# Designing a minibinder for RsfS

The target is the bacterial ribosomal silencing factor RsfS. Every structure here is a computed model of binder and target together, and every binding outcome is a prediction drawn from such models, with nothing measured.

Target sequence: MQTKEKKFVTLPTVDKVKAIIGWLEEKKARDIVAYDLAGQSPFAEALVIVTAGSVRHGQSLADHMLAMCNENNYEYLRMEGYQTGQWILVDLNDIIVNVFQPETRGLFKLESLWAKAPVLHDGRGEAAGGDDDL

Starting binder, 83 residues: MKKKNDEKMIDIAYAMLALIRRMLAKFRENPGQDGKDDPEFQKIKKKAEKLYKAVEKGNRDPKEMLKQAKDLFEEYEEFKKRR

A model of the two together, with the target as the first chain:
């Protein structure tokens, strides 16, 4: 039986980050920040950090992101922390997405690990996507 | 009350371990290096294993764990640049 090859999308990492941010915004993720790690660290090409309003919300963000990755042929390697939802890490190979509860995000300040990295996106302080129904 | 905090810290520690394990795995993708007897690589690996055990036990302050993880990432990146 031959091993089947799986084809993954060949988009630049920056374009994949933009899509991931959009998928997170669709599910009302808060305080989305993304860093460009290319040339900064072999660890990843990009780091995405987001806040969820509850454990269930964080799990929903992770589920949606995985569904969209599968639909668009993004590479997915592993996920950690899903069950208790305090810090869910989603490893998409070139992109690491981190979904935090607010208290946990404030405690670890993962952003400080790459304080010198270029910022791809900074959505902190923005309300969840808003239609102004007048 | 204390037991629920320990469970949260342990779960946070597993996310930290995922970051560290990815860092170590990416180092092994350098096939021109023989890390078997490299004392700098062994030192970094030993620190990562010690951090993993400390996190698994749940006896350490999470802020200190993050600081140690940051220091380890920096140490690894400097080592990688020299190789």
């Amino acid at each position: 039986m031959q091993t089947k090859e799986k084809k993954f999308v060949t988009l630049p990492t920056v374009d994949k980050v933009k899509a991931i941010i959009g998928w997170l915004e669709e599910k009302k993720a808060r305080d989305i920040v993304a860093y460009d790690l290319a040339g900064q660290s072999p660890f990843a090409e990009a780091l995405v950090i987001v806040t969820a309003g509850s454990v269930r919300h964080g799990q929903s963000l992770a589920d949606h992101m995985l569904a969209m990755c599968n639909e668009n042929n993004y590479e997915y390697l592993r996920m950690e922390g899903y069950q208790t939802g305090q810090w869910i890490l989603v490893d998409l190979n070139d992109i690491i997405v981190n979904v935090f509860q607010p208290e946990t995000r404030g405690l670890f300040k993962l952003e400080s690990l790459w304080a010198k990295a270029p910022v791809l996106h900074d959505g902190r302080g923005e309300a969840a996507g808003g239609d102004d129904d007048l | 009350m204390k037991k629920k905090n320990d469970e949260k810290m342990i779960d946070i520690a597993y996310a930290m371990l995922a970051l560290i394990r990815r860092m170590l795995a990416k180092f092994r993708e350098n096939p021109g290096q023989d890390g078997k007897d490299d004392p700098e690589f062994q030192k970094i690996k030993k620190k990562a294993e010690k951090l993993y055990k400390a996190v698994e036990k749940g006896n350490r302050d999470p802020k200190e764990m993050l600081k140690q993880a940051k220091d380890l990432f920096e140490e690894y990146e400097e080592f990688k640049k020299r190789r």

The binder lays helix 1 across the target's strands. Its Ile12, Ala15, Met16 and Leu19 gather around target Trp87, its Asp11 hydrogen-bonds to target Thr84, and its Arg22 forms a salt bridge with target Asp91. From helix 3, binder Leu66 meets target Phe108, and binder Phe73 meets target Leu113 and Trp114.

Each candidate is compared with the parent, the best design up to that point. Replacements are always in the binder.

## Helix 1 and its surroundings

The first candidate carries D11L, A15L and P62W, and one would expect it to bind more weakly than the parent. It yields no reliable pose. Leucine cannot make Asp11's side-chain hydrogen bond to target Thr84, and a leucine at 15 may crowd target Trp87. Binder Pro62 has no lasting contact to lose.

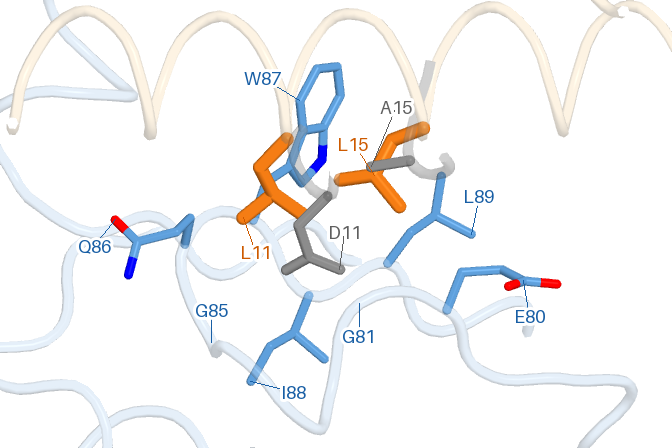
D11L and A15L overlaid on the parent's pose near target Gly81 and Trp87, with old side chains gray, new ones orange and target residues blue. The close-ups each come from a single predicted structure, whose polar contacts are dashed; a bond that most other predictions lack is treated as absent in the text.

My read on I12V, L19N and K26A is a probable loss in predicted affinity. Again the placement is uncertain. In the parent, Leu19 rests against target Phe43, Trp87 and Leu89, a greasy patch ill suited to asparagine. Valine also shortens the side chain facing target Phe108, while binder Lys26 only grazes the target.

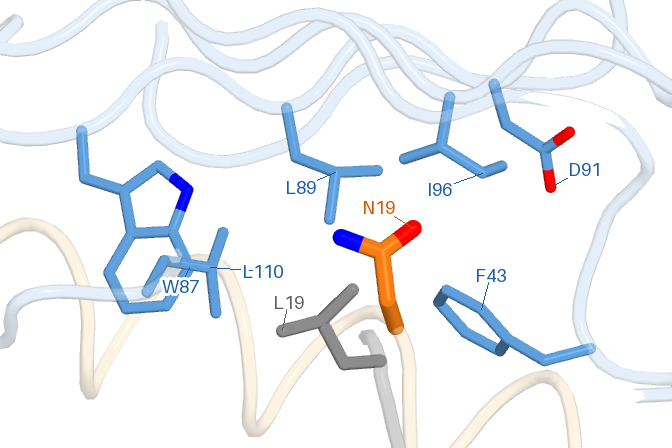
L19N superimposed on the parent's pose, with target Phe43, Trp87 and Leu89.

If K4Y, A15T and K70I were made, predicted binding would improve greatly. Neither lysine holds a steady contact, whereas Tyr4 lies against target Gln86 and Leu107 and hydrogen-bonds to target Thr104, and Ile70 reaches target Phe108. Thr15 keeps alanine's contact with target Trp87, bonds to its backbone, and adds target Glu80 and Leu89. A few contacts fade elsewhere, but the broader footprint plausibly outweighs them. The credit is shared, and this candidate becomes the parent.

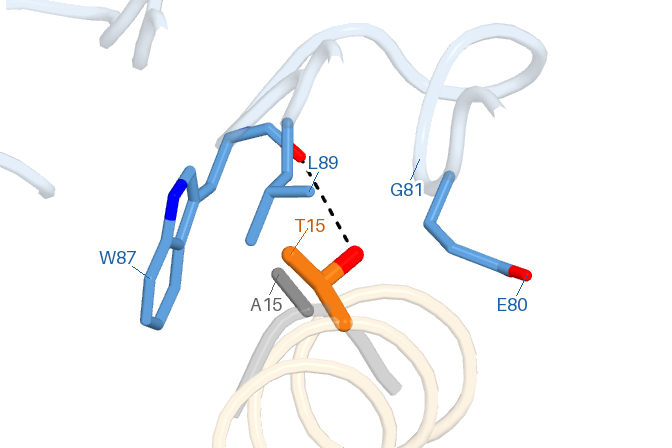
A15T with target Glu80, Gly81, Trp87 and Leu89.

Between the parent and a candidate with Y4T, K8N and E77I, the better predicted binder is the parent. Thr4 retains none of the tyrosine's contacts, and Asn8 keeps target Gln86 but loses Thr84. Ile77 touches target Leu113 as the glutamate does. Binder Thr15 also loses its hydrogen bond. The shorter side chains at 4 and 8 seem to lack reach.

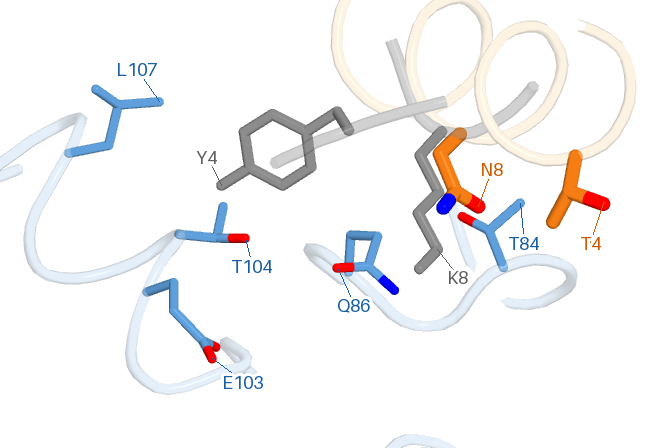
K8N and Y4T near target Thr84, Gln86, Thr104 and Leu107.

With D11H, M16Q and L19K, one would expect much weaker binding. No dependable pose emerges. Binder Met16 and Leu19 cover target Trp87 and its hydrophobic neighbors, where burying an amide and a charge is likely costly. Histidine may also disturb Asp11's hydrogen bonds to target Thr84.

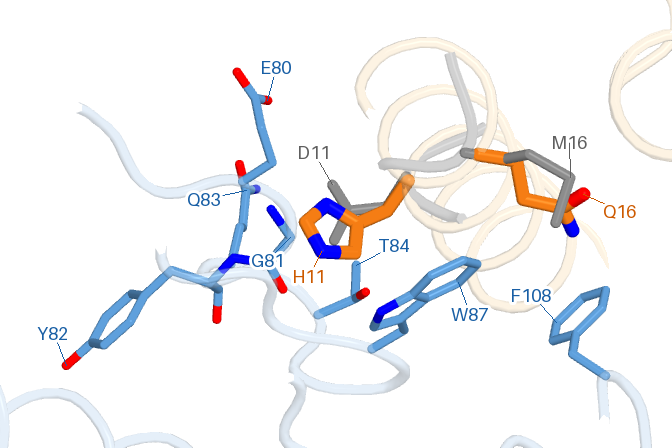
D11H and M16Q laid onto the parent's pose, near target Thr84, Trp87 and Phe108.

I read Y4G, M16Q and R22M as probably a large loss in modeled affinity. The complex is too uncertain to inspect, but glycine removes the ring at 4, and glutamine makes 16 polar. Methionine cannot reproduce Arg22's salt bridge to target Asp91 or its hydrogen bonds to the backbone of target Phe43 and Asn93.

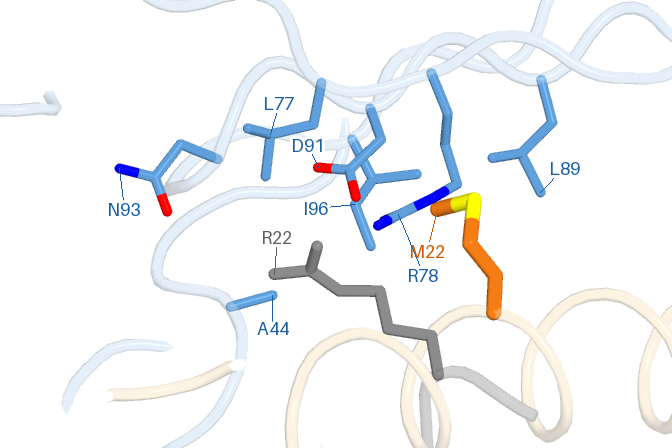
R22M with target Asp91, Asn93 and Ile96.

Making K8P, A18E and L19N would severely compromise predicted binding. The binder finds no convincing placement, and each replacement is suspect. Proline can disrupt helix 1, Glu18 would bring negative charge beside target Glu80, and Asn19 again faces a hydrophobic patch.

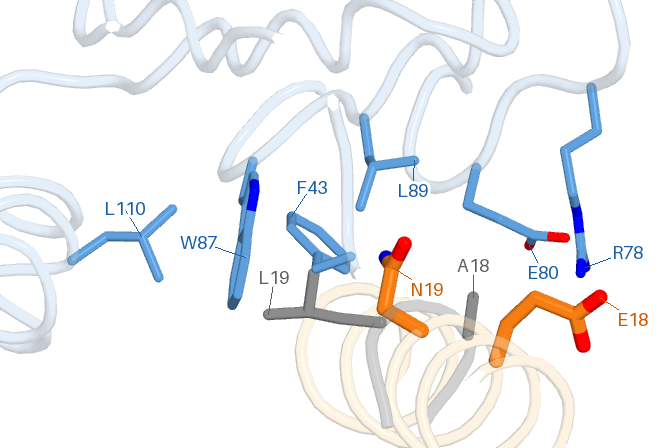
L19N and A18E overlaid on the parent's pose, with target Phe43, Glu80, Trp87 and Leu89.

Of the parent and the K3G, T15I, L19M candidate, the parent is predicted to bind better. Position 3 has no steady contact either way. Ile15 keeps threonine's neighbors but has no hydroxyl to bond with the backbone of target Trp87. Met19 keeps leucine's partners and adds target Leu110, while binder Ile12 and Ala18 lose target Gln86 and Glu80, respectively. A subtly poorer fit may be responsible.

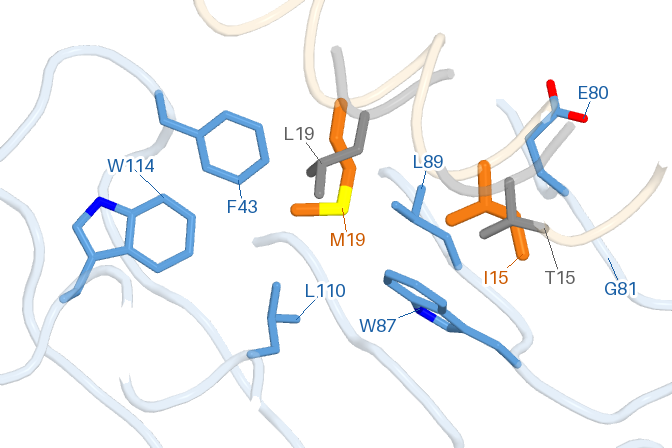
T15I and L19M among target Phe43, Trp87, Leu89 and Leu110.

## The flanks of the interface

One would expect K3I, Y4V and F73H to weaken binding sharply. There is no trustworthy pose. Valine lacks Tyr4's reach and hydroxyl, and histidine is a more polar partner than Phe73 for target Leu110 and Leu113. Either could matter.

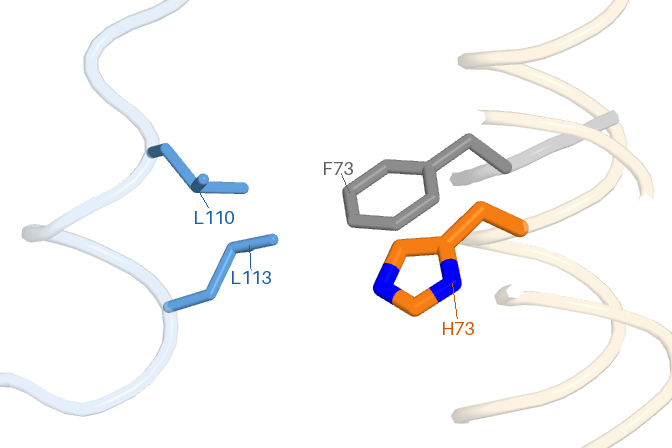
F73H superimposed on the parent's pose, beside target Leu110 and Leu113.

My read on A18Y is a probable gain in predicted affinity. Alanine touches only target Glu80. Tyrosine extends across target Arg78, Glu80 and Leu89 and hydrogen-bonds to target Asp91, so a ring with a polar tip appears to suit this mixed surface. Binder Lys3 also gains a salt bridge to target Glu103. The gain belongs to this lone replacement, which is carried forward.

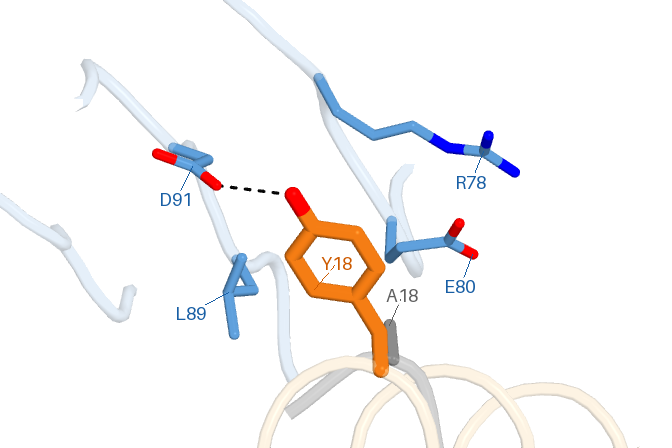
A18Y with target Arg78, Glu80, Leu89 and Asp91.

If K8Q, I12M and K80L were made, modeled binding would probably improve. Gln8 still meets target Thr84 and Gln86, Met12 still meets target Gln86 and Phe108, and position 80 has no stable contact before or after. The binder even loses Lys3's salt bridge and Thr15's hydrogen bond, so the contacts do not explain the gain. All three replacements enter the parent.

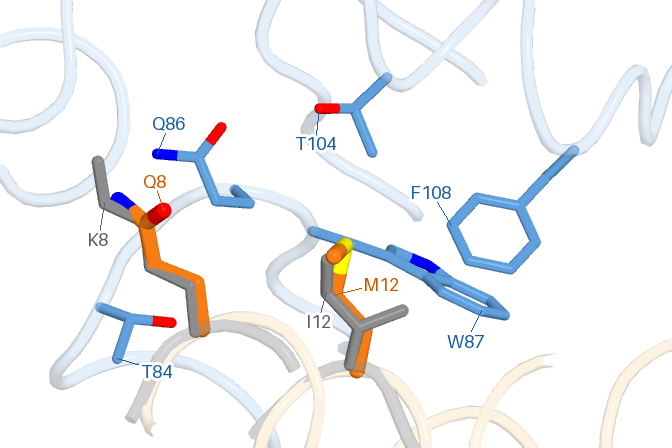
I12M and K8Q near target Thr84, Gln86 and Phe108.

## Around target Phe43, Thr84 and Leu113

Between the parent and the L19F, K26R, E74Y candidate, neither is the clearly better predicted binder. Phe19 keeps leucine's partners and adds target Trp114. Arg26 bonds to the backbone of target Pro42 but leaves target Phe43, and Tyr74 newly reaches target Leu113. The added contacts bring no evident net benefit, and the parent stays.

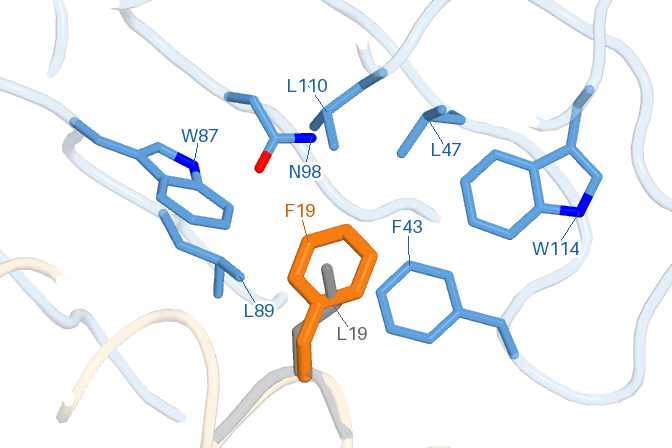
L19F among target Phe43, Trp87, Leu89, Leu110 and Trp114.

One would expect the D11E candidate to bind about as tightly as the parent. Glutamate preserves aspartate's contact with target Gly81 and hydrogen bonds to target Thr84, and adds a bond to the backbone of target Gln83. This loop seems to accept either carboxylate. Asp11 is retained.

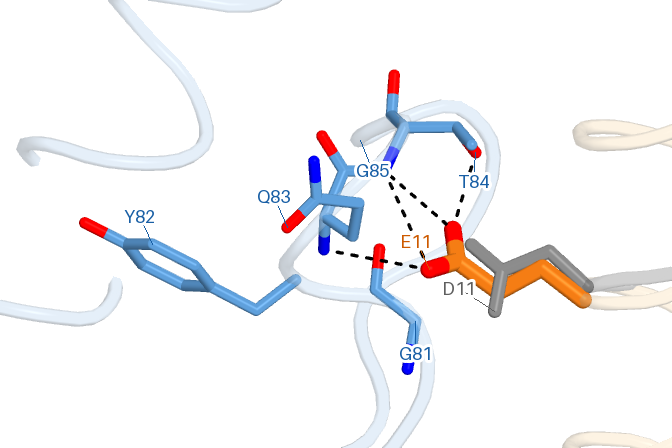
D11E beside target Gly81, Gln83 and Thr84.

I read Q8N, M16K and L19E as probably a steep drop in computed affinity. Asn8 loses target Thr84. Lys16 still lies against target Trp87 and Phe108, while Glu19 keeps target Phe43 and Trp87 but loses Leu89 and Leu110. Charged groups shed water reluctantly, which likely makes these hydrophobic sites costly for them.

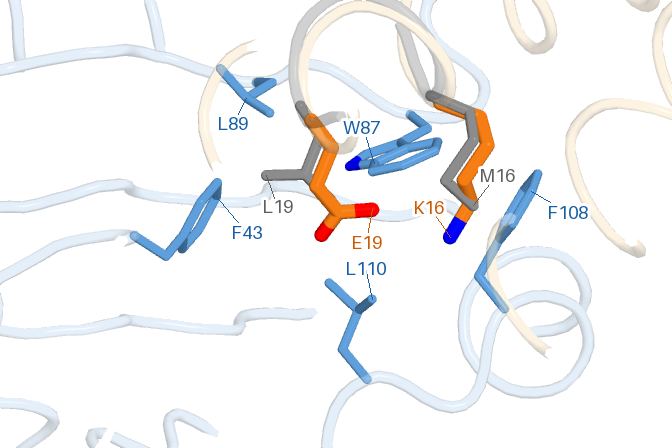
L19E and M16K with target Phe43, Trp87, Leu89, Phe108 and Leu110.

Making F73I alone would badly compromise predicted binding. Phenylalanine spans target Leu110 and Leu113, but isoleucine reaches only Leu113, and binder Arg22 slips away from target Ile96. Hydrophobicity by itself appears insufficient here, and the ring's size and shape probably matter.

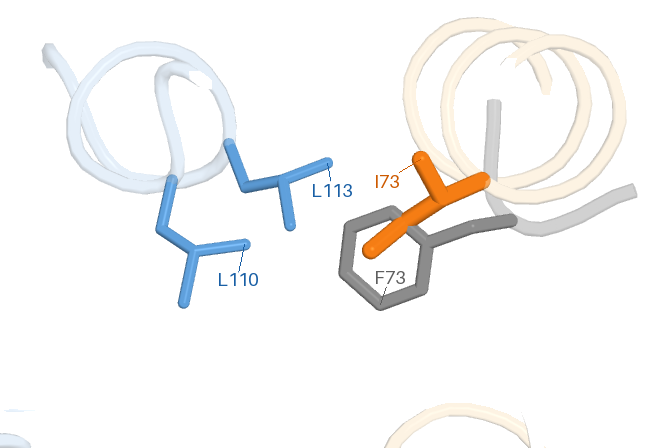
F73I with target Leu110 and Leu113.

Of the parent and the M23Q, F27L, E77N candidate, the predictions favor the parent. Gln23 keeps target Phe43 and hydrogen-bonds to target Ser41, but gives up methionine's contact with target Trp114. Leu27 sits more fully against target Pro42, and Asn77 keeps target Leu113. Binder Leu66 also loses target Phe108, so thinner hydrophobic coverage may explain the decline.

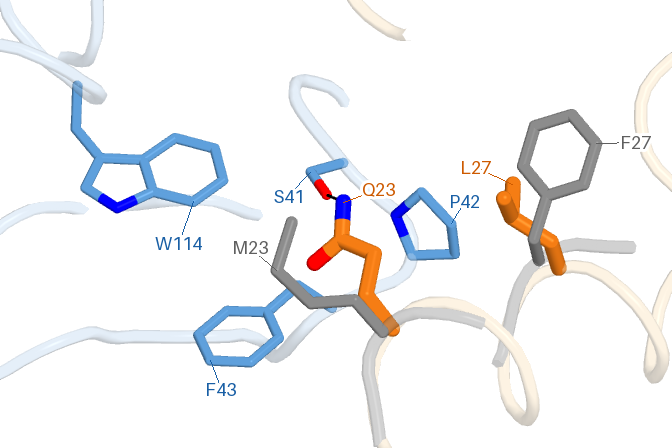
M23Q and F27L near target Ser41, Pro42, Phe43 and Trp114.

## The resulting design

The best design carries K4Y, K8Q, I12M, A15T, A18Y, K70I and K80L. Its modeled interface is confident, and it is predicted to bind far better than the start.

Final binder: MKKYNDEQMIDMAYTMLYLIRRMLAKFRENPGQDGKDDPEFQKIKKKAEKLYKAVEKGNRDPKEMLKQAIDLFEEYEEFLKRR

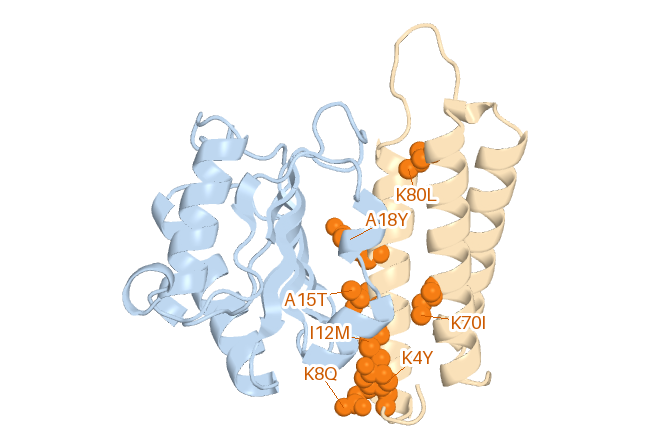
The whole final complex, with the target pale blue, the binder pale orange and side chains that differ from the start as orange spheres.

## What RsfS wants from a binder

The predictions favor hydrophobic coverage of target Phe43, Trp87, Leu89 and Phe108, supplied by binder Met12, Met16, Leu19, Met23, Leu66 and Ile70, with compact Thr15 beside target Trp87. Phenylalanine appears tolerable at 19.

Around that core, they favor tyrosine at binder position 18 reaching target Asp91, phenylalanine at 73 spanning target Leu110 and Leu113, and aspartate or glutamate at 11 bonding to target Thr84. Single replacements support these choices. Tyr4 near target Thr104, Gln8 near target Thr84 and Arg22 paired with target Asp91 also look worth keeping, though they are tested only in combination.

The models argue against isoleucine at binder position 73. With less certainty about individual blame, they also disfavor polar or charged residues at 16 and 19, leucine or isoleucine at 15, small side chains at 4, and asparagine or proline at 8.